# Minibinder design against an HPt domain-containing protein from Minwuia

Target sequence: MTEHFDAAAFGALRQTLGDQMVEMLLGKYLVQMEEKIGLLRQGVEARDMAQVRQQAHDLTSSSGSVGLGAMRDKASECEFAVKEGREDAALERARELIALAPETAAAIREAFPGLP

Starting binder, 64 residues: MSKREIVFEIARKLKEYRETGDPKAYEEYEELQAELESLNPDLGKVILALLKHFGDLFDEFLEQ

Here is the predicted structure of the unmutated complex.
């Protein structure tokens, strides 16, 4: 069972910024995530570890900032594996991250049905 | 100052520092950051990342 939202972090964000702004943030996040996942997929196919690391780092930061703990944690595992020189582990974490992205998008749209 | 006001004032001071290099703007950001961390530790941990990835959205709200 995947808890996509970090309840404490996401709750703090909603309380502080309000649901209208959080919806706009998550809309921008979805666009950025799709772009980064596309680049990550290209990096996996090419075994371009610098590209894999860059996208994993960016997804860790952006996902964490909007309270998406599952994406943050998986992206962090991927980035960490690259930094340790564990190529096969990093590529496996990247594939898991790629698979998680559509689940994350679905969870976001369920929470905010007005998003496209 | 409310938590929301602190967040937007952080955004304003970091923008000011980025644009002018004024060390006073950075000192004011540091004070606001410490206050935010005390009031809302979860948001305090991520505010810089939020502004990095979504700062244009914050700028739109500041212009209102």
């Amino acid at each position: 069972m995947t808890e996509h939202f970090d309840a404490a972090a996401f709750g703090a964000l909603r309380q502080t910024l309000g649901d209208q702004m959080v919806e706009m943030l998550l809309g921008k996040y979805l666009v950025q995530m799709e772009e980064k996942i596309g680049l990550l997929r290209q990096g996996v196919e090419a075994r371009d570890m610098a590209q894999v690391r860059q996208q994993a780092h960016d997804l860790t930061s952006s996902s964490g900032s909007v309270g998406l703990g599952a994406m943050r944690d998986k992206a962090s595992e991927c980035e960490f594996a690259v930094k340790e020189g564990r190529e096969d582990a990093a590529l496996e974490r990247a594939r898991e991250l790629i698979a998680l992205a559509p689940e994350t998008a679905a969870a976001i749209r369920e929470a905010f049905p007005g998003l496209p | 100052m409310s938590k929301r006001e602190i967040v937007f004032e952080i955004a304003r001071k970091l923008k000011e520092y980025r644009e002018t290099g004024d060390p006073k703007a950075y000192e004011e950001y540091e004070e606001l950051q410490a206050e935010l961390e005390s009031l809302n530790p979860d948001l305090g941990k991520v505010i810089l990342a939020l502004l990095k990835h979504f700062g244009d959205l914050f700028d739109e709200f500041l212009e209102q």

The site was mostly helical. It ran from target Ala9 through a hydrophobic stretch including Leu17, Met21, Met24 and Leu25 to Lys28, Tyr29 and Gln32, and took in Ser61, Ser62, Ser65 and Val66. The binder met it mainly with helix 3, helped by helix 1.

All structures and binding outcomes here came from computation, not experiment. Each mutant was made from, and compared with, the best design so far, called the reference.

## 1. Arg4Thr + Asp42Ile + Phe54Trp

Binder Arg4 hydrogen-bonded to the target's Leu17 backbone, Asp42 touched target Ala8 and Ala9, and Phe54 sat among target Leu25, Lys28, Tyr29, Gln32 and Val66. The mutant was expected to be a much weaker binder. Thr4 bonded to the target's Thr16 backbone instead, Ile42 kept only Ala9, and Trp54 traded Val66 for a hydrogen bond to Ser65. No single change could be blamed.

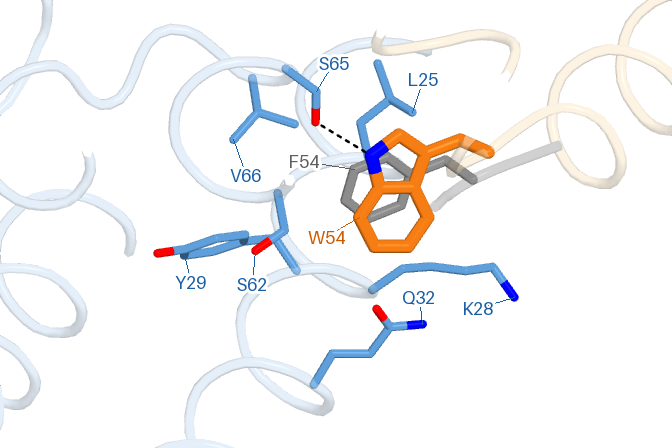
Phe54Trp near target Leu25, Tyr29 and Ser65, with the old side chain gray, the new one orange and target residues blue. Only one of the repeated predictions is pictured each time, with dashes for its possible hydrogen bonds; the discussion ignores those that don't recur across predictions.

## 2. Ala49His

Ala49, in binder helix 3, grazed target Ser61 and Ser65. Histidine was predicted to be highly damaging. It added no real contact, and binder His53 lost its hydrogen bond to the target's Ser62 backbone, suggesting that the ring disturbed its neighbor.

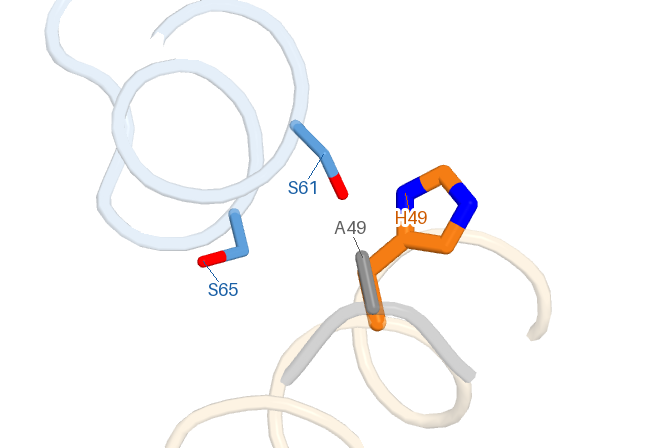
Ala49His beside target Ser61 and Ser65.

## 3. Asp42Ile + Val46Tyr + His53Val

Binder Asp42 touched target Ala8 and Ala9, Val46 met target Ser65, and His53 hydrogen-bonded to target Ser61, Ser62 and Gln32. A much weaker binder was expected. Tyr46 added target Gly64, but Val53 kept only the bond its backbone made to Gln32, and binder Asp56 lost its salt bridge to target Lys28. Removing the serines' polar partner may have contributed.

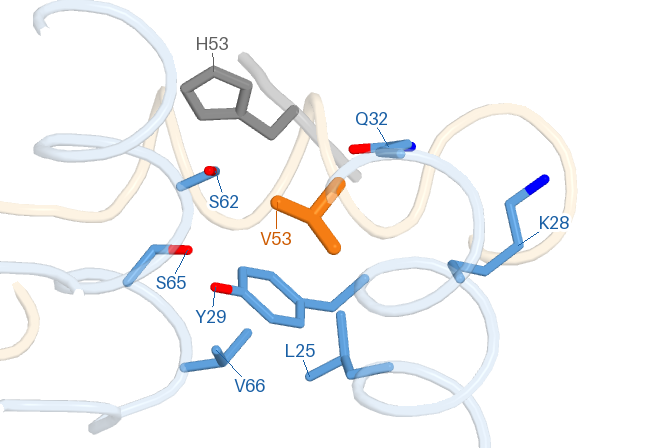
His53Val near target Tyr29, Gln32 and Ser62.

## 4. Lys3Val + Asp42Arg + Leu50Glu

Binder Lys3 brushed target Gln15 and Thr16, Asp42 lay by target Ala8 and Ala9, and Leu50 rested on target Leu25 and Ser65. Together the changes were predicted to be severely damaging. The binder could not be placed reliably. A charge at position 50, facing hydrophobic surface, was one plausible cause.

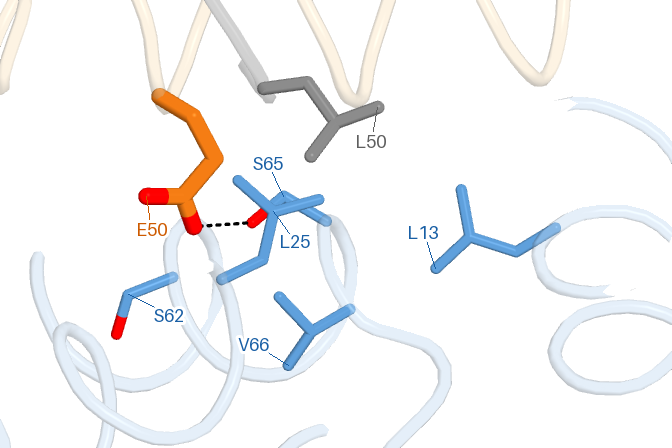
Leu50Glu near target Leu13, Leu25 and Val66.

## 5. Lys3Thr + Arg4Asp + Val46Leu

Binder Lys3 skimmed target Gln15 and Thr16, Arg4 bonded to the target's Leu17 backbone, and Val46 touched target Ser65. This combination was expected to bind far more weakly. Leu46 reached target Ala9 and Leu13 too, but Asp4 merely leaned on Thr16. The lost backbone bond may have outweighed the extra packing.

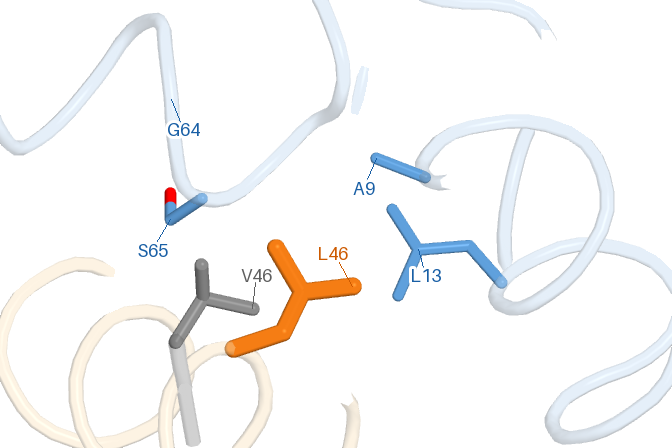
Val46Leu near target Ala9, Leu13 and Ser65.

## 6. Phe58Tyr

Binder Phe58, in helix 3, lay against target Leu17 and Met21. Adding a hydroxyl was predicted to do severe damage. No dependable binding pose emerged, perhaps because this hydrophobic spot offered the hydroxyl neither room nor a partner.

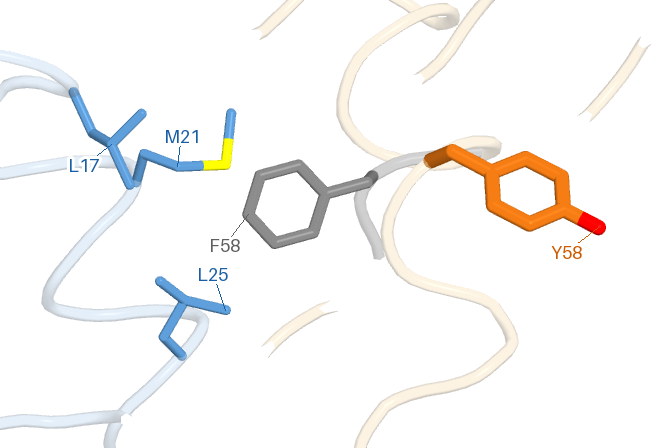
Phe58Tyr by target Leu17, Met21 and Leu25.

## 7. Asp42Glu + Leu43Phe + Phe54His

Binder Asp42 touched target Ala8 and Ala9, Leu43 touched target Thr16, and Phe54 filled the pocket around target Tyr29. The result was expected to be a weaker binder. Glu42 had no lasting contact, Phe43 added target Ala12 and Leu13, and His54 kept only Leu25 and Lys28. A smaller, polar ring probably suited the pocket poorly, though that change was not isolated.

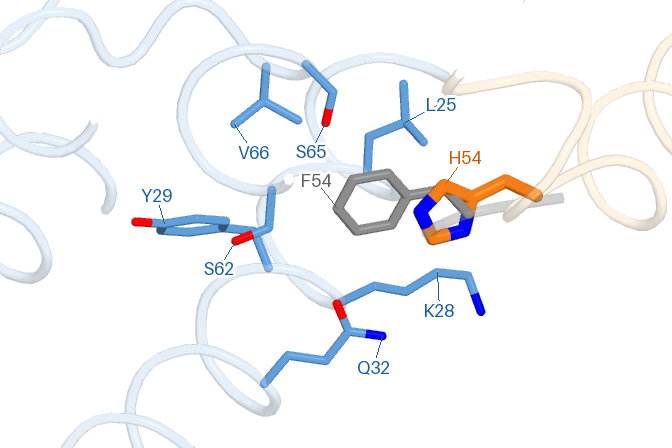
Phe54His near target Leu25, Lys28 and Tyr29.

## 8. Leu57Val

Binder Leu57, in helix 3, contacted target Met21, Met24, Leu25 and Lys28. Valine was predicted to be advantageous, and this mutant became the reference. Val57 kept the same partners, while binder Arg4 gained a bond to the target's Thr16 backbone and Phe8 reached target Leu17. Some contacts at binder positions 40, 42 and 43 disappeared. The shorter side chain may have let the binder settle differently.

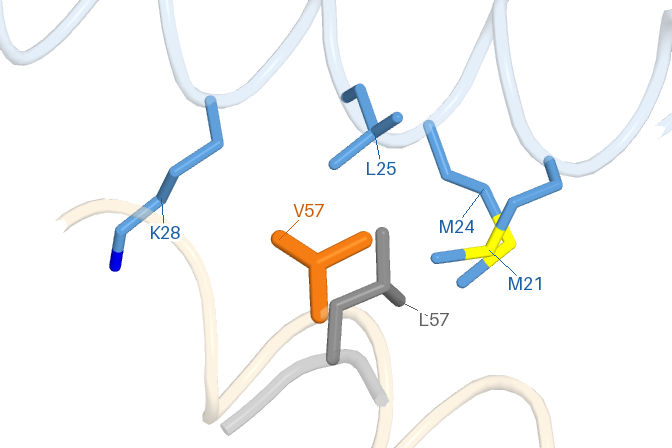
Leu57Val against target Met21, Met24, Leu25 and Lys28.

## 9. Phe61Met

In the reference, binder Phe61 covered target Gln20, Met21 and Met24. With methionine, weaker binding was expected. Met61 retained only Met21, and binder Glu60 came off target Met24. A broad ring seemed to cover this surface better than a thin chain.

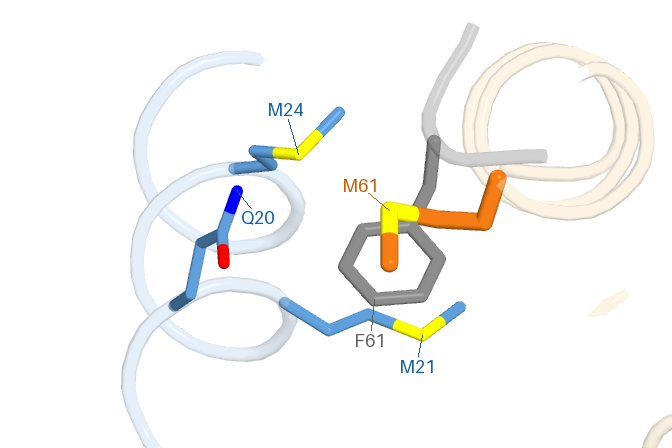
Phe61Met by target Gln20, Met21 and Met24.

## 10. Ile10Gln + Val46Asn + Leu50Ala

Binder Ile10, in helix 1, had no consistent target contact. Val46 touched target Ser65, and Leu50 touched both Ser65 and Leu25. The mutant was expected to be a stronger binder, and all three changes entered the reference. Gln10 stayed off the target, Asn46 still met Ser65, and Ala50 only grazed it. Binder Leu43 now reached target Ala12 and Thr16, and Ile47 reached Leu17. Less bulk may have let helix 3 approach, but credit could not be divided.

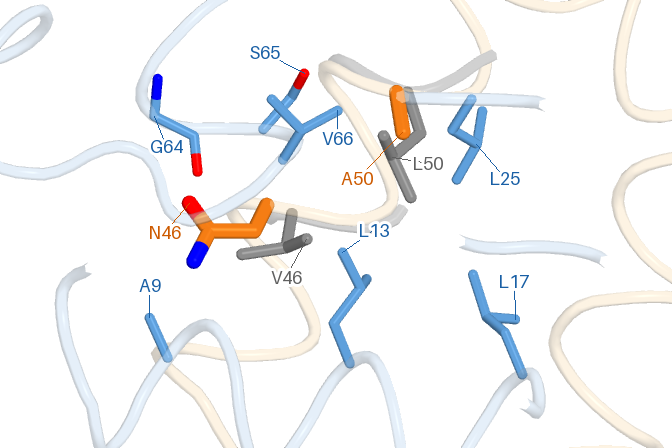
Leu50Ala and Val46Asn near target Leu13, Leu25 and Ser65.

## 11. Asn46Ile + Val57Pro + Leu62Ile

Binder Asn46 met target Ser65, Val57 sat on the patch around target Met21 and Leu25, and Leu62 had no regular target partner. The set was predicted to be damaging. Ile46 added target Ala9 and Leu13, while Pro57 lost Met21. Proline lacks the backbone NH a helix needs, making it a likely but unproven culprit.

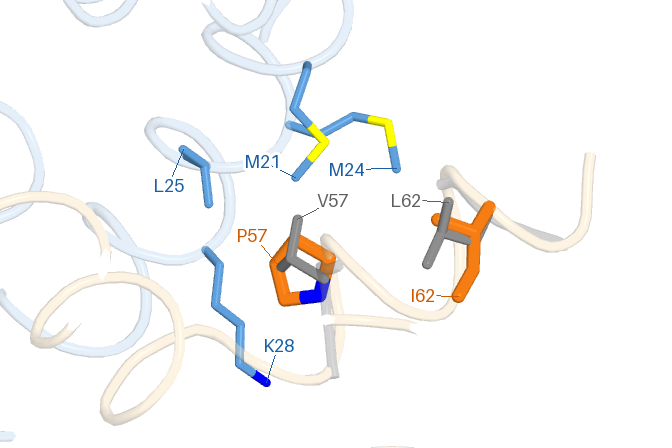
Val57Pro and Leu62Ile, with target Met21, Met24, Leu25 and Lys28.

## 12. Phe54His + Asp56Val + Glu60Lys

Binder Phe54 occupied the pocket around target Tyr29, Asp56 paired with target Lys28, and Glu60 touched target Met24. This mutant was expected to be a far weaker binder. His54 lost target Gln32 and Val66, Val56 could form no salt bridge, and Lys60 stayed on Met24. Removing two negative charges and adding a positive one near target Lys28 may have compounded the poorer packing.

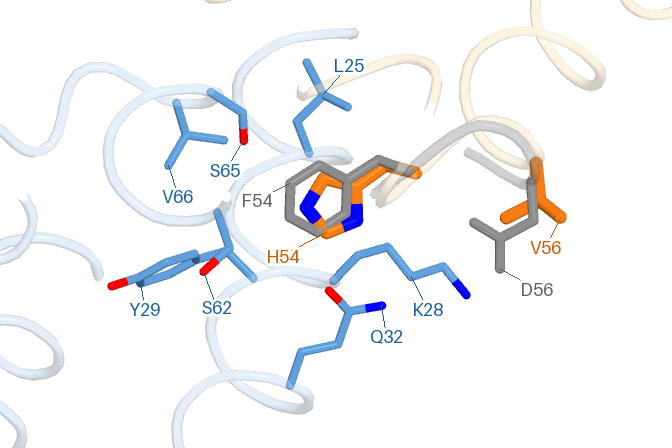
Phe54His and Asp56Val near target Lys28, Tyr29 and Gln32.

## 13. Phe54Met

Binder Phe54 contacted target Leu25, Lys28, Tyr29, Gln32 and Val66. Methionine was predicted to be tolerated, with about equal binding, so the reference kept phenylalanine. Met54 held every partner but Gln32. The pocket apparently needed a well-fitting hydrophobic group more than an aromatic ring.

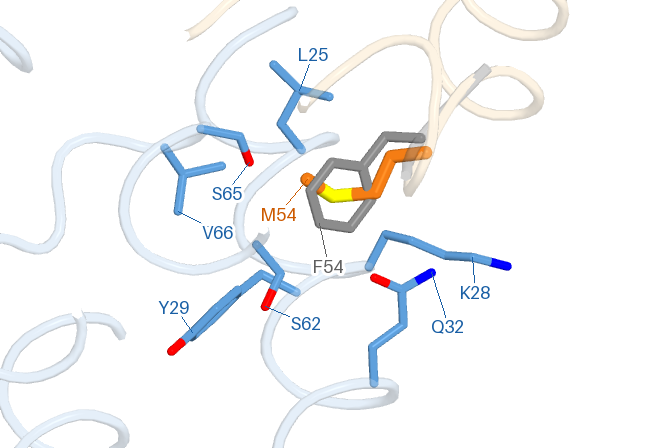
Phe54Met among target Leu25, Tyr29 and Val66.

## 14. Phe58Val

Binder Phe58 spanned target Leu17 and Met21. The valine mutant was expected to be a weaker binder. Val58 reached only Met21, and binder Phe8 also lost target Leu17. Valine was probably too short to complete this hydrophobic cluster.

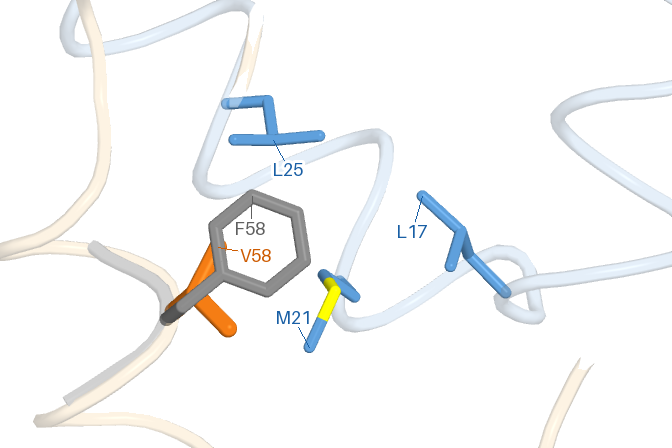
Phe58Val by target Leu17, Met21 and Leu25.

## 15. Arg4Ile

From helix 1, binder Arg4 touched target Thr16 and hydrogen-bonded to the Thr16 and Leu17 backbone. The prediction for isoleucine was heavy damage. Ile4 still touched Thr16 but made neither bond. Threonine and aspartate had also missed the Leu17 backbone, suggesting that arginine's reach and donor groups both mattered.

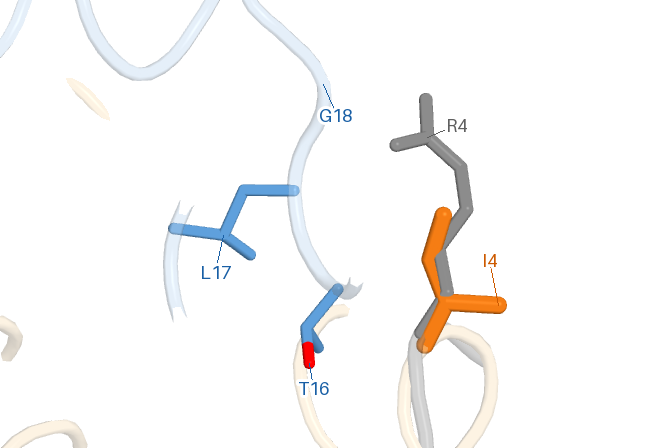
Arg4Ile beside target Thr16, Leu17 and Gly18.

## 16. Ile47Tyr

Binder Ile47, in helix 3, rested on target Leu17. Tyrosine was expected to give a much weaker binder. Tyr47 added target Leu13 and Thr16, hydrogen-bonding to the latter, while binder Leu43 lost Thr16 and Ala49 lost Ser65. Its own contacts did not explain the outcome, though the ring may have displaced its neighbors.

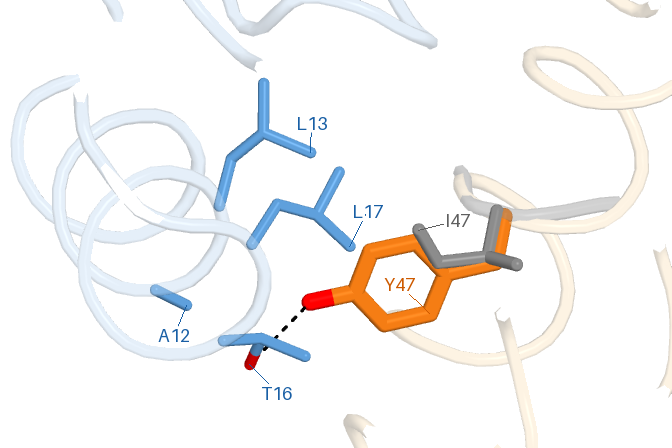
Ile47Tyr near target Leu13, Thr16 and Leu17.

## 17. Asp56Glu + Glu60Ser + Phe61Leu

Binder Asp56 formed a salt bridge with target Lys28, Glu60 touched target Met24, and Phe61 covered target Gln20, Met21 and Met24. These changes were predicted to be damaging. Glu56 lost the salt bridge despite keeping the charge, Ser60 hardly reached Met24, and Leu61 lost Gln20. Any of these losses could have contributed.

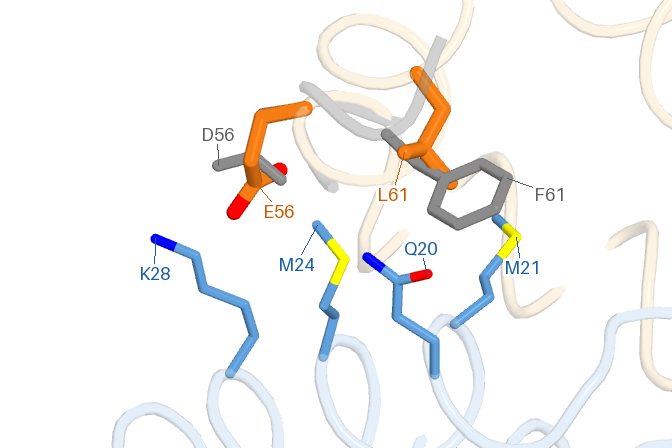
Phe61Leu and Asp56Glu near target Gln20, Met24 and Lys28.

## The resulting design

Best sequence: MSKREIVFEQARKLKEYRETGDPKAYEEYEELQAELESLNPDLGKNILAALKHFGDVFDEFLEQ

The best design was mutant 10, carrying Ile10Gln + Val46Asn + Leu50Ala + Leu57Val. It was expected to be a much stronger binder than the start, and its interface was modelled with confidence.

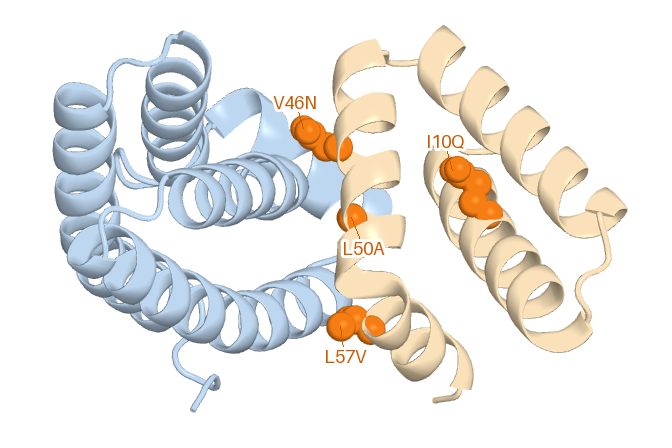
The final complex, target pale blue and binder pale orange, with side chains that differ from the start as orange spheres.

## What the target wants

The predictions favored a closely fitted hydrophobic face: binder Phe58 on target Leu17 and Met21, Phe61 over target Gln20, Met21 and Met24, and phenylalanine or methionine at 54 beside target Tyr29. They preferred valine to leucine at binder position 57, isoleucine to tyrosine at 47, and alanine to histidine at 49. Asn46 and Ala50 were favored only jointly with Gln10.

Among polar contacts, the clearest predicted need was binder Arg4 reaching the target's Thr16 and Leu17 backbone. Binder His53 by target Ser61 and Asp56 by target Lys28 also looked worth keeping, though neither was changed alone.

The predictions disfavored a shorter residue at binder position 4, tyrosine or valine at 58, and methionine at 61. On evidence from combined changes only, they also argued against glutamate at 50, histidine or tryptophan at 54, and proline at 57.